# A minibinder against a YbjN domain-containing protein

The binder covers a surface of this bacterial YbjN domain-containing protein made up of several strands, their neighboring loops and an acidic helix near the C-terminus. It is a 72-residue design with an N-terminal loop and two helices. All structures and binding effects here are model predictions, and experiments might show something different.

Target sequence: MFNKKQQAQKDGLDIVYYEKMVNDLLSSFGLDPEKCRHRPRTLWSAYRGSALVYIDIFKLEDIDYIEISCPIMLLPSRNLLVFYKKLLEFNYQLMGVKFFVRDQWVYLAENRGLKGLDSDELKGMIERVSYHADRLDEALIEEFKSQTD

Starting binder: EDPFIFLDDDDPEYIEKRFEKKMKFYMEIFDNLKERIKKNPDDEYLPERLRIIRRFIERMVFFFLRLLAQEQ

Predicted starting complex, target first:
């Protein structure tokens, strides 16, 4: 039964295949994937230009996801309404990437379901997140740094 | 060896200037947090905020020093 085979493959998604995809891409950038890896998690970090890039494969409610994120700045401690409004306005304007806050840190990121990801799509996610992070981070940090303590 | 990849035809000197500017901003925040901790010794969250940004700055400093030493 084709559907049963597809269901079993979906339910038992081969994470090793996607780990290899990430490792191969990092190697193609000239990186040593094992030095980038943060075991036991399926998490990598690397620098691309001046931007720190995280690659995170994780499971949420039995679905596997991948997230590419660039940390931007520590969350401001005041003037948050103005700051959050600015982030929301960027999220409307940006193609496929979004700002979010996690553990008091502001990130720019893109995530998706892991199933069906190919190497060109992975590279594209890294490029988009890194490009917009690099383009926007200085102005954002400079505007709000006096309110980040 | 620390890898160095260019995304957008920017030259290394331009990337170094951007890195230095961002580092200056993060160091300013770090210094502000140190002063806030002195003035608020009982605050439970300020030391954690300082630890978070310190780790990020340390990583950036390490990368920046490698960038200056390597012109590849």
């Amino acid at each position: 039964m084709f559907n049963k085979k597809q269901q079993a493959q979906k339910d038992g998604l081969d994470i090793v295949y996607y780990e290899k995809m990430v490792n191969d891409l990092l190697s193609s950038f000239g990186l040593d994937p094992e030095k980038c890896r943060h075991r036991p998690r399926t998490l990598w970090s690397a620098y691309r230009g001046s931007a720190l890039v995280y690659i995170d494969i994780f499971k949420l409610e039995d679905i596997d996801y991948i997230e590419i994120s660039c940390p931007i700045m520590l969350l401001p401690s005041r003037n948050l309404l103005v700051f959050y409004k600015k982030l929301l306005e960027f999220n409307y304007q940006l193609m496929g990437v979004k700002f979010f806050v996690r553990d008091q840190w502001v990130y720019l990121a893109e995530n998706r379901g892991l199933k069906g990801l190919d190497s060109d799509e992975l590279k594209g996610m890294i490029e988009r997140v890194s490009y917009h992070a690099d383009r926007l981070d200085e102005a954002l940090i400079e505007e709000f740094k006096s309110q980040t303590d | 060896e620390d890898p160095f990849i260019f995304l957008d035809d920017d030259d290394p000197e331009y990337i170094e200037k951007r890195f230095e500017k961002k580092m200056k901003f993060y160091m300013e925040i770090f210094d502000n947090l140190k002063e806030r901790i002195k003035k608020n010794p009982d605050d439970e969250y300020l030391p954690e905020r300082l630890r978070i940004i310190r780790r990020f700055i340390e990583r950036m400093v390490f990368f920046f020093l490698r960038l200056l030493a390597q012109e590849q």

Each trial mutates the current lead, initially the starting binder. Mutated residues are always the binder's, and the partners they touch are the target's.

## The helical contacts

Trial 1 is Ile15Val + Arg18Val, in helix 1. Ile15 rests on the target's Gly49, and Arg18 forms salt bridges with Asp134, Asp137 and Glu138. The variant's predicted grip is looser than before, and it cannot be placed reliably on the target. Valine cannot pair with that acidic cluster, a plausible cause.

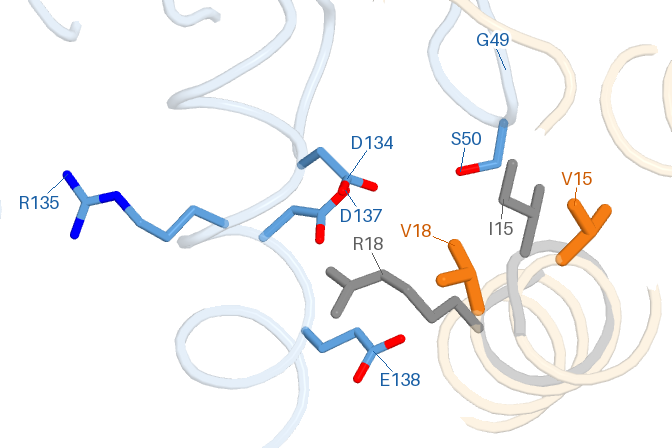
Ile15Val + Arg18Val laid onto the earlier pose near Gly49, Asp134, Asp137 and Glu138, with old side chains gray, new ones orange and target residues blue. Dashes in these pictures mark polar contacts in a single prediction; the text goes by what most predictions agree on, which may be fewer bonds.

Trial 2 is Leu7Phe + Arg49Leu. Leu7, in the loop, has no steady partner. Arg49, in helix 2, lies against the target's Leu74 and hydrogen-bonds to Gln104 and the backbones of Leu75 and Asp149. The pair is predicted to strongly disfavor complex formation. No dependable pose emerges, perhaps because leucine cannot supply those hydrogen bonds.

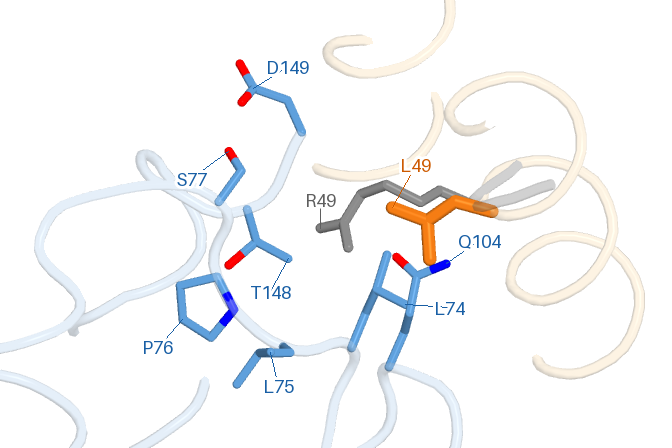
Arg49Leu laid onto the earlier pose near Leu74, Leu75, Gln104 and Asp149.

Trial 3 is Tyr26Phe + Arg36Asn + Arg49Val. In helix 1, Tyr26 touches Ile141 and hydrogen-bonds to the Ile72 backbone, while Arg36 pairs with Asp149 near the like-charged Arg78. Arg49 bonds to Leu75, Gln104 and Asp149. Predicted affinity drops far below the current lead's, and the pose is uncertain. Each mutation removes a polar group used at the interface, so any could contribute.

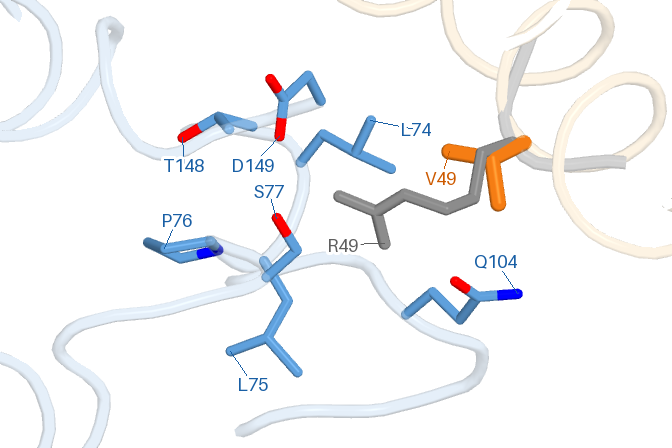
Arg49Val laid onto the earlier pose near Leu75, Gln104 and Asp149.

Trial 4 is Phe4His + Tyr26Ala + Ile53Thr. Phe4 has no lasting contact, Tyr26 meets Ile72 and Ile141, and Ile53 sits on Trp105. The modelled affinity trails the current lead's, with no trustworthy placement. Smaller side chains at binder positions 26 and 53 probably give up hydrophobic contact.

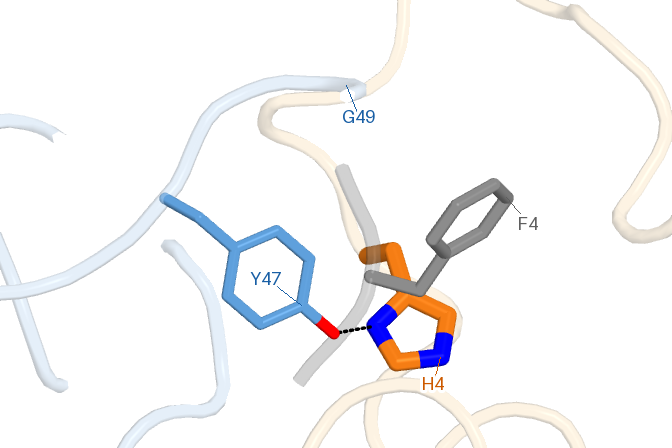
Phe4His with the target's Tyr47 and Gly49.

Trial 5 is Leu33Lys + Arg36His + Phe63Trp. Leu33 and Arg36 both meet Asp149, and Phe63 lies over Tyr47 and Gly49. Judged against the current lead, the predicted hold is much looser, and the binding mode is unresolved. A lost salt bridge or crowding by the larger ring could be responsible.

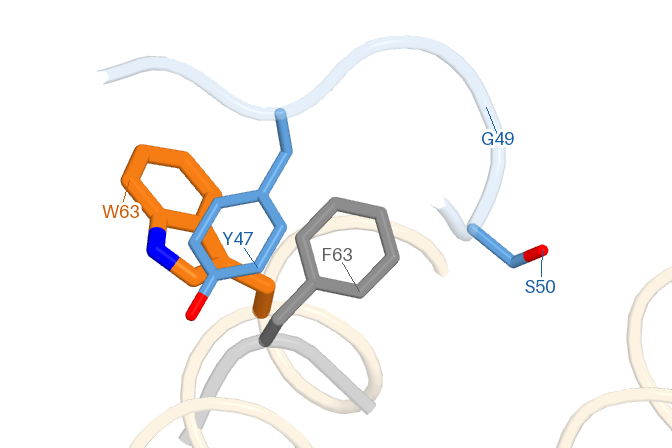
Phe63Trp laid onto the earlier pose near Tyr47, Gly49 and Ser50.

## The strand surface around Tyr47 and Trp105

Trial 6 is Leu7Phe + Ile53Leu. Leu7 lacks a steady partner, and Ile53 touches Trp105. With these in place, predicted binding is stronger, and the variant becomes the current lead. Phe7 reaches the target's Arg48, where a ring can lie along the long side chain, and Leu53 stays on Trp105. The binder's Phe4 also gains Tyr47, and its Tyr26 gains Trp105 and the Leu74 backbone. Neither mutation is isolated, but this result points to Arg49Leu as the problem in trial 2.

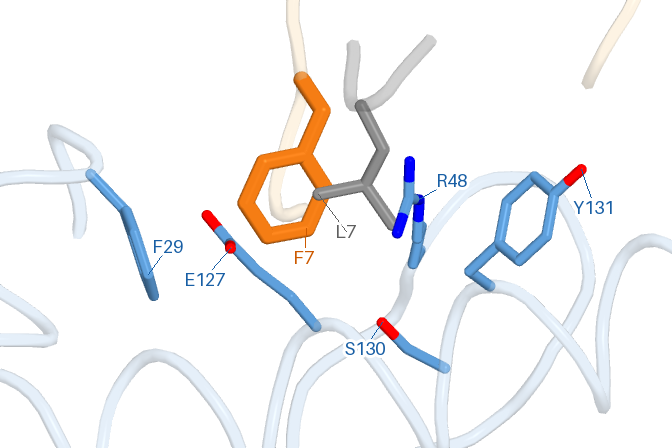
Leu7Phe with the target's Phe29, Arg48 and Glu127.

Trial 7 is Ile52Val + Phe63His, in helix 2. Ile52 contacts Asp103, Gln104 and Trp105, and Phe63 contacts Tyr47 and Leu52. The computed grip is looser than before. Val52 only grazes its partners, whereas His63 keeps its own, adds His38 and hydrogen-bonds to Tyr54. The valine's shorter reach may be the cost, though the binder's Phe4, Ile15 and Arg18 also lose contacts.

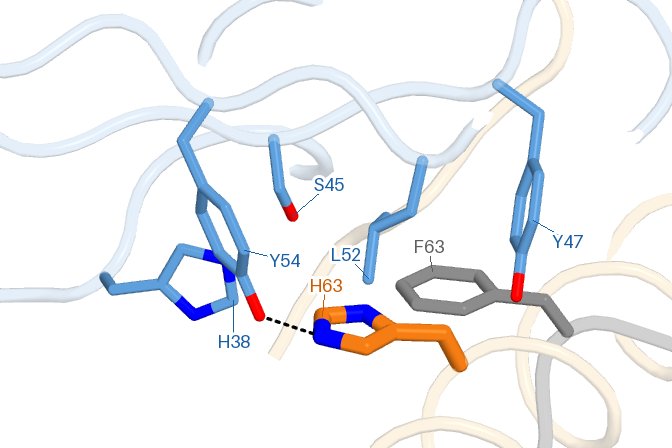
Phe63His with the target's His38, Tyr47, Leu52 and Tyr54.

Trial 8 is Pro3Gln + Arg59Ala. Pro3 brushes the target around Leu31 and Tyr47, and Arg59 hydrogen-bonds to Tyr54. The pair is predicted to leave complex formation about unchanged and is not kept. Gln3 meets Lys35, and the Ala59 backbone bonds to Tyr47. Either the Tyr54 bond matters little or the new contacts offset its loss.

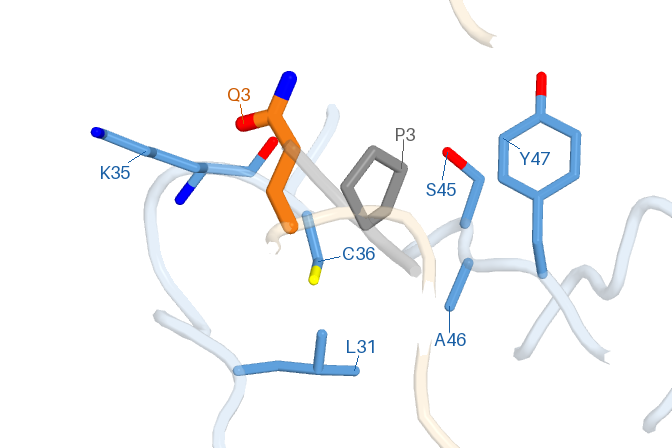
Pro3Gln with the target's Leu31, Lys35 and Tyr47.

Trial 9 is Asp2Tyr + Tyr45Trp + Arg49Asn. Asp2 skims Lys35, Tyr45 hydrogen-bonds to Gln104, and Arg49 now bonds to Ser77 as well as Leu75, Gln104 and Asp149. Predicted affinity decreases sharply relative to the current lead, leaving no clear pose. Asparagine is polar but probably too short to span arginine's partners, and tryptophan lacks the tyrosine hydroxyl.

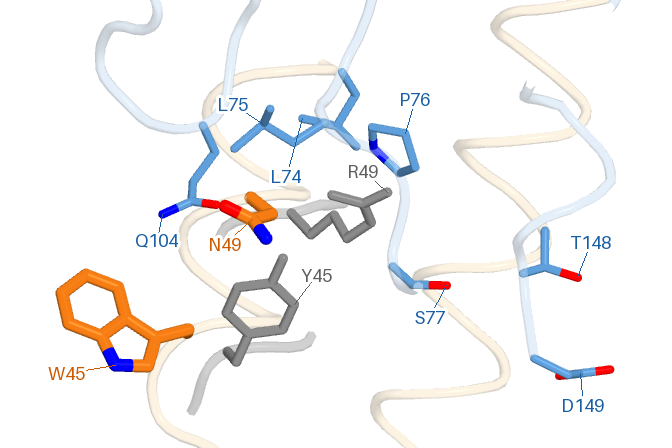
Arg49Asn + Tyr45Trp with the target's Leu75, Ser77, Gln104 and Asp149.

Trial 10 is Ile5Glu + Ile52Val + Leu53Glu. Ile5 touches Leu31, Ala46 and Tyr47, pairing backbone to backbone with the last. Ile52 contacts Asp103 through Trp105, and Leu53 shares Trp105. The expected affinity falls far short of the current lead's, and no pose can be trusted. Putting carboxylates against two largely nonpolar patches is a likely penalty.

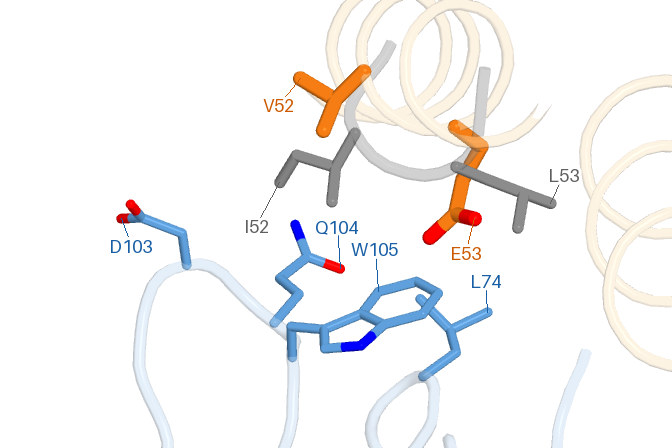
Ile52Val + Leu53Glu laid onto the earlier pose near Leu74, Gln104 and Trp105.

Trial 11 is Pro3Asp + Ile15Ser. Pro3 lightly touches the Leu31 and Tyr47 region, and Ile15 covers Gly49. Against the current lead, the modelled hold is looser. Asp3 finds no steady partner, Ser15 scarcely reaches Gly49, and the binder's Tyr26 loses Leu74 and Trp105. A small polar residue probably covers the exposed glycine poorly.

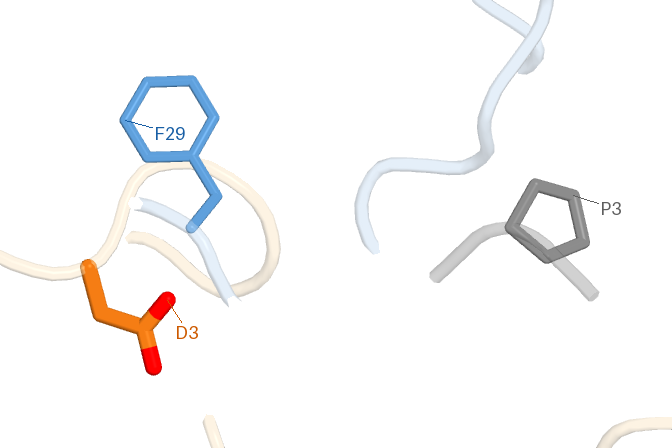
Pro3Asp near the target's Phe29, with the old binder laid onto the new pose.

Trial 12 is Phe7Gln + Phe63Arg. Phe7 lies on Arg48, and Phe63 on Tyr47 and Leu52. With both replaced, predicted binding is weaker than for the current lead, and the pose shifts. Gln7 makes only glancing contact with Arg48, while Arg63 keeps Tyr47 and bonds to Ser45. Flexible polar chains may seat the binder less well than the rings did.

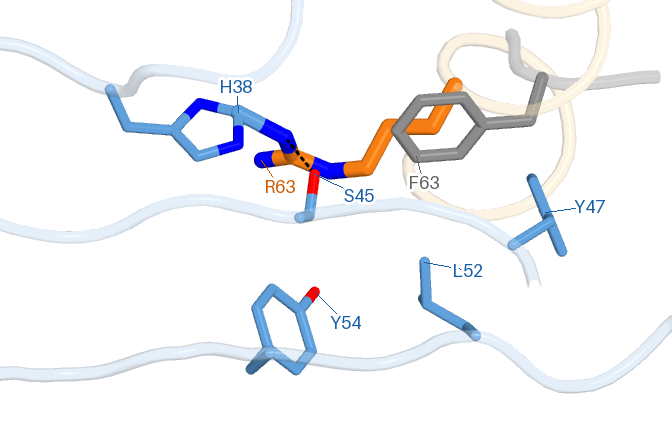
Phe63Arg with the target's Ser45, Tyr47 and Leu52.

## The Gln104 loop and the target's C-terminal end

Trial 13 is Glu1Lys + Arg36Met + Tyr45Gln. Glu1 brushes Lys35, Arg36 forms a salt bridge and hydrogen bond with Asp149, and Tyr45 bonds to Gln104. The predicted grip is looser than before. The binder shifts, Lys1 and Gln45 have no steady partners, and Met36 touches Asp149 without bonding to it. The lost polar links probably account for the decline.

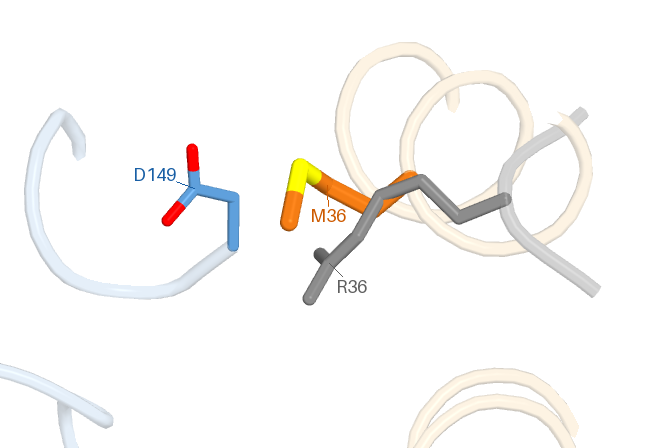
Arg36Met with the target's Asp149.

Trial 14 is Pro3Thr + Arg49Ile. Pro3 has only faint contacts, while Arg49 links Leu75, Ser77, Gln104 and Asp149. The pair likely disfavors complex formation by a wide margin in the model, which settles on no pose. Since the proline contributes little contact, the lost arginine network is the likelier cause.

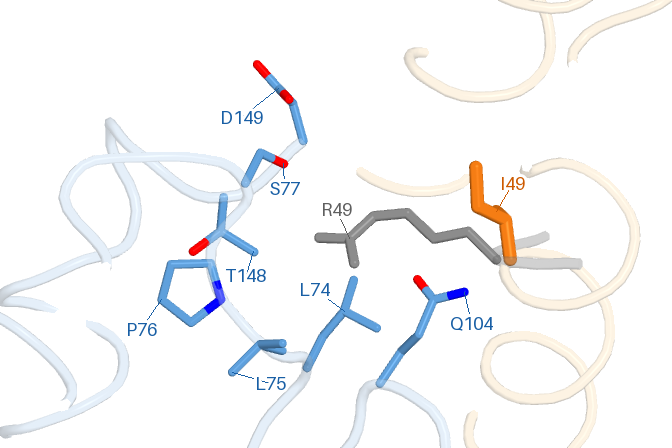
Arg49Ile laid onto the earlier pose near Leu75, Ser77, Gln104 and Asp149.

Trial 15 is Asp2Ser + Arg49Tyr + Arg59Lys. Asp2 grazes Lys35, Arg49 makes the same network, and Arg59 bonds to Tyr54. Computed affinity is greatly decreased relative to the current lead, and placement is unreliable. Tyrosine offers length, but its hydroxyl probably cannot stand in for a charged group that donates hydrogen bonds in several directions.

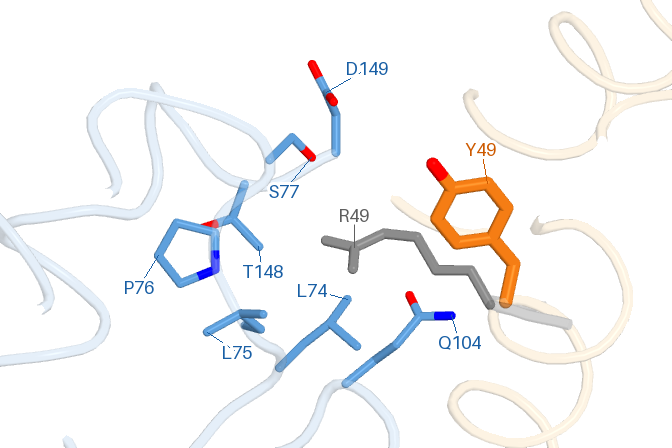
Arg49Tyr laid onto the earlier pose near Leu75, Ser77, Gln104 and Asp149.

Trial 16 is Phe7Met + Tyr26Arg + Ile52Phe. Phe7 contacts Arg48, Tyr26 touches Trp105 and bonds to the Leu74 backbone, and Ile52 spans Asp103 through Trp105. The predicted affinity trails the current lead's. Met7 touches only lightly, Arg26 bonds to the Ile72 backbone instead, and neither Arg26 nor Phe52 keeps Trp105. Thinner packing at both sites may explain the result.

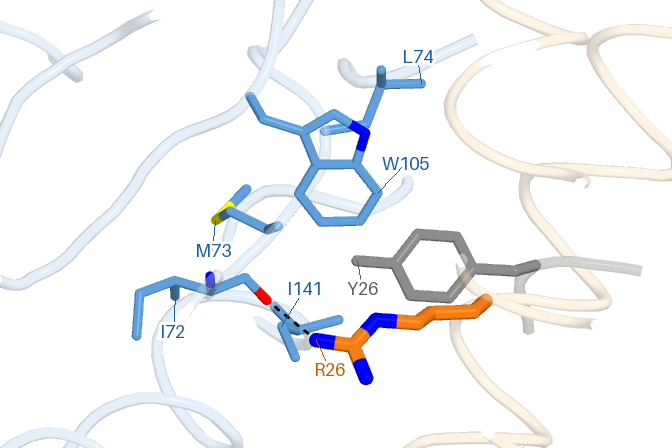
Tyr26Arg with the target's Ile72, Leu74 and Trp105.

## The binder's N-terminal loop and helix 1

Trial 17 is Pro3Gln + Ile5Trp + Phe63His. Pro3 brushes the target, Ile5 meets Leu31, Ala46 and Tyr47, and Phe63 meets Tyr47 and Leu52. Judged against the current lead, the predicted hold is firmer, and all three mutations carry forward.

Trp5 keeps the isoleucine's partners and adds Phe29, Arg48, Val53 and Ile126. The backbones of Gln3 and Trp5 pair with the target's Tyr47, and that of Trp5 also with Gly49, much like an added strand. Gln3 and His63 bond to the Asp32 and Gly49 backbones, respectively. Pro3Gln and Phe63His each appeared earlier without a net gain, so a large ring filling a hydrophobic patch is the likeliest driver, although no variant isolates it.

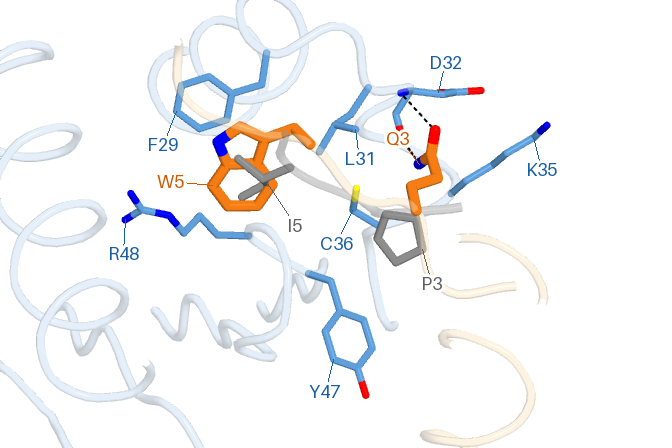
Ile5Trp + Pro3Gln with the target's Phe29, Leu31, Asp32, Tyr47 and Arg48.

Trial 18 is Ile15Val + Arg36Lys. Ile15 covers Gly49 and Ser50, and Arg36 pairs with Asp149 close to the target's Arg78. With these in place, predicted binding is stronger, making this the current lead. Val15 keeps its partners, and Lys36 keeps the salt bridge without the close approach to Arg78, which may ease repulsion. The binder's Asn32 and Arg49 also gain contacts with Asp149. Credit cannot be divided, but Arg18Val now looks the likelier liability in trial 1.

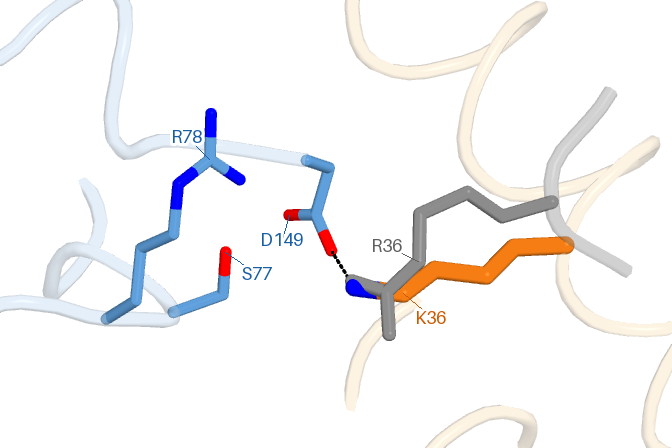
Arg36Lys with the target's Arg78 and Asp149.

Trial 19 is Lys21Pro + Leu33Arg. Lys21 forms a salt bridge with Glu138, and Leu33 rests against Asp149. The predicted grip is much looser than before, with no well-defined pose. Proline removes the salt bridge and probably distorts helix 1. Leu33Lys also featured in a large predicted loss, so positive charge at position 33 may be a further problem.

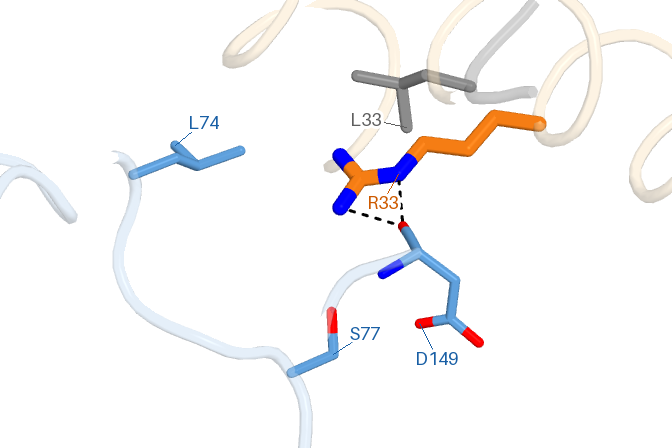
Leu33Arg laid onto the earlier pose near Leu74, Ser77 and Asp149.

## The whole interface

The best design comes from trial 18 and carries Pro3Gln + Ile5Trp + Leu7Phe + Ile15Val + Arg36Lys + Ile53Leu + Phe63His. Its predicted binding is far stronger than the starting binder's, and its interface is modelled with confidence.

Final binder: EDQFWFFDDDDPEYVEKRFEKKMKFYMEIFDNLKEKIKKNPDDEYLPERLRILRRFIERMVFHFLRLLAQEQ

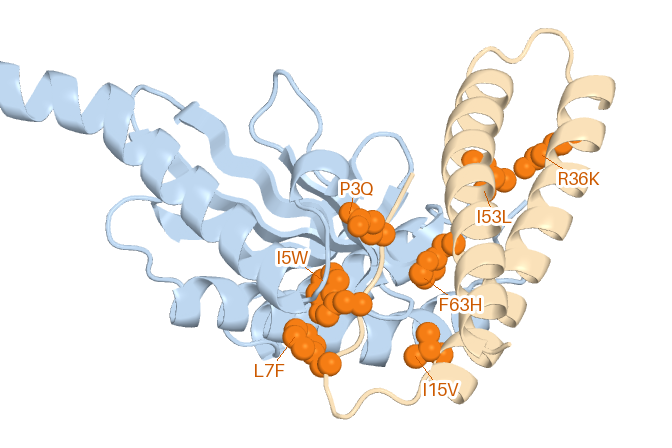
The final complex, with the target pale blue, the binder pale orange and side chains that differ from the start as orange spheres.

The predictions favor a binder loop that pairs its backbone with the target's Tyr47 and Gly49, with tryptophan at position 5 on the Phe29 and Leu31 patch and phenylalanine at 7 against Arg48. Helix 1 does best with a branched hydrophobic residue at 15, tyrosine at 26, and positive side chains at 18, 21 and 22 facing the target's Asp137 and Glu138. Leucine at 33 and lysine at 36 suit the approach to Asp149.

In helix 2, the predictions most consistently favor Arg49, which links the target's Leu75, Gln104 and Asp149. Every variant replacing it has far weaker predicted binding, though each carries other mutations too. The binder's Tyr45 and Ile52 engage Gln104, its Leu53 and Phe56 cover Trp105, and its His63 rests on Tyr47. The predictions argue against removing the polar anchors, putting acids at 5 or 53, shrinking the side chain at 52, adding positive charge at 33, or placing proline inside helix 1.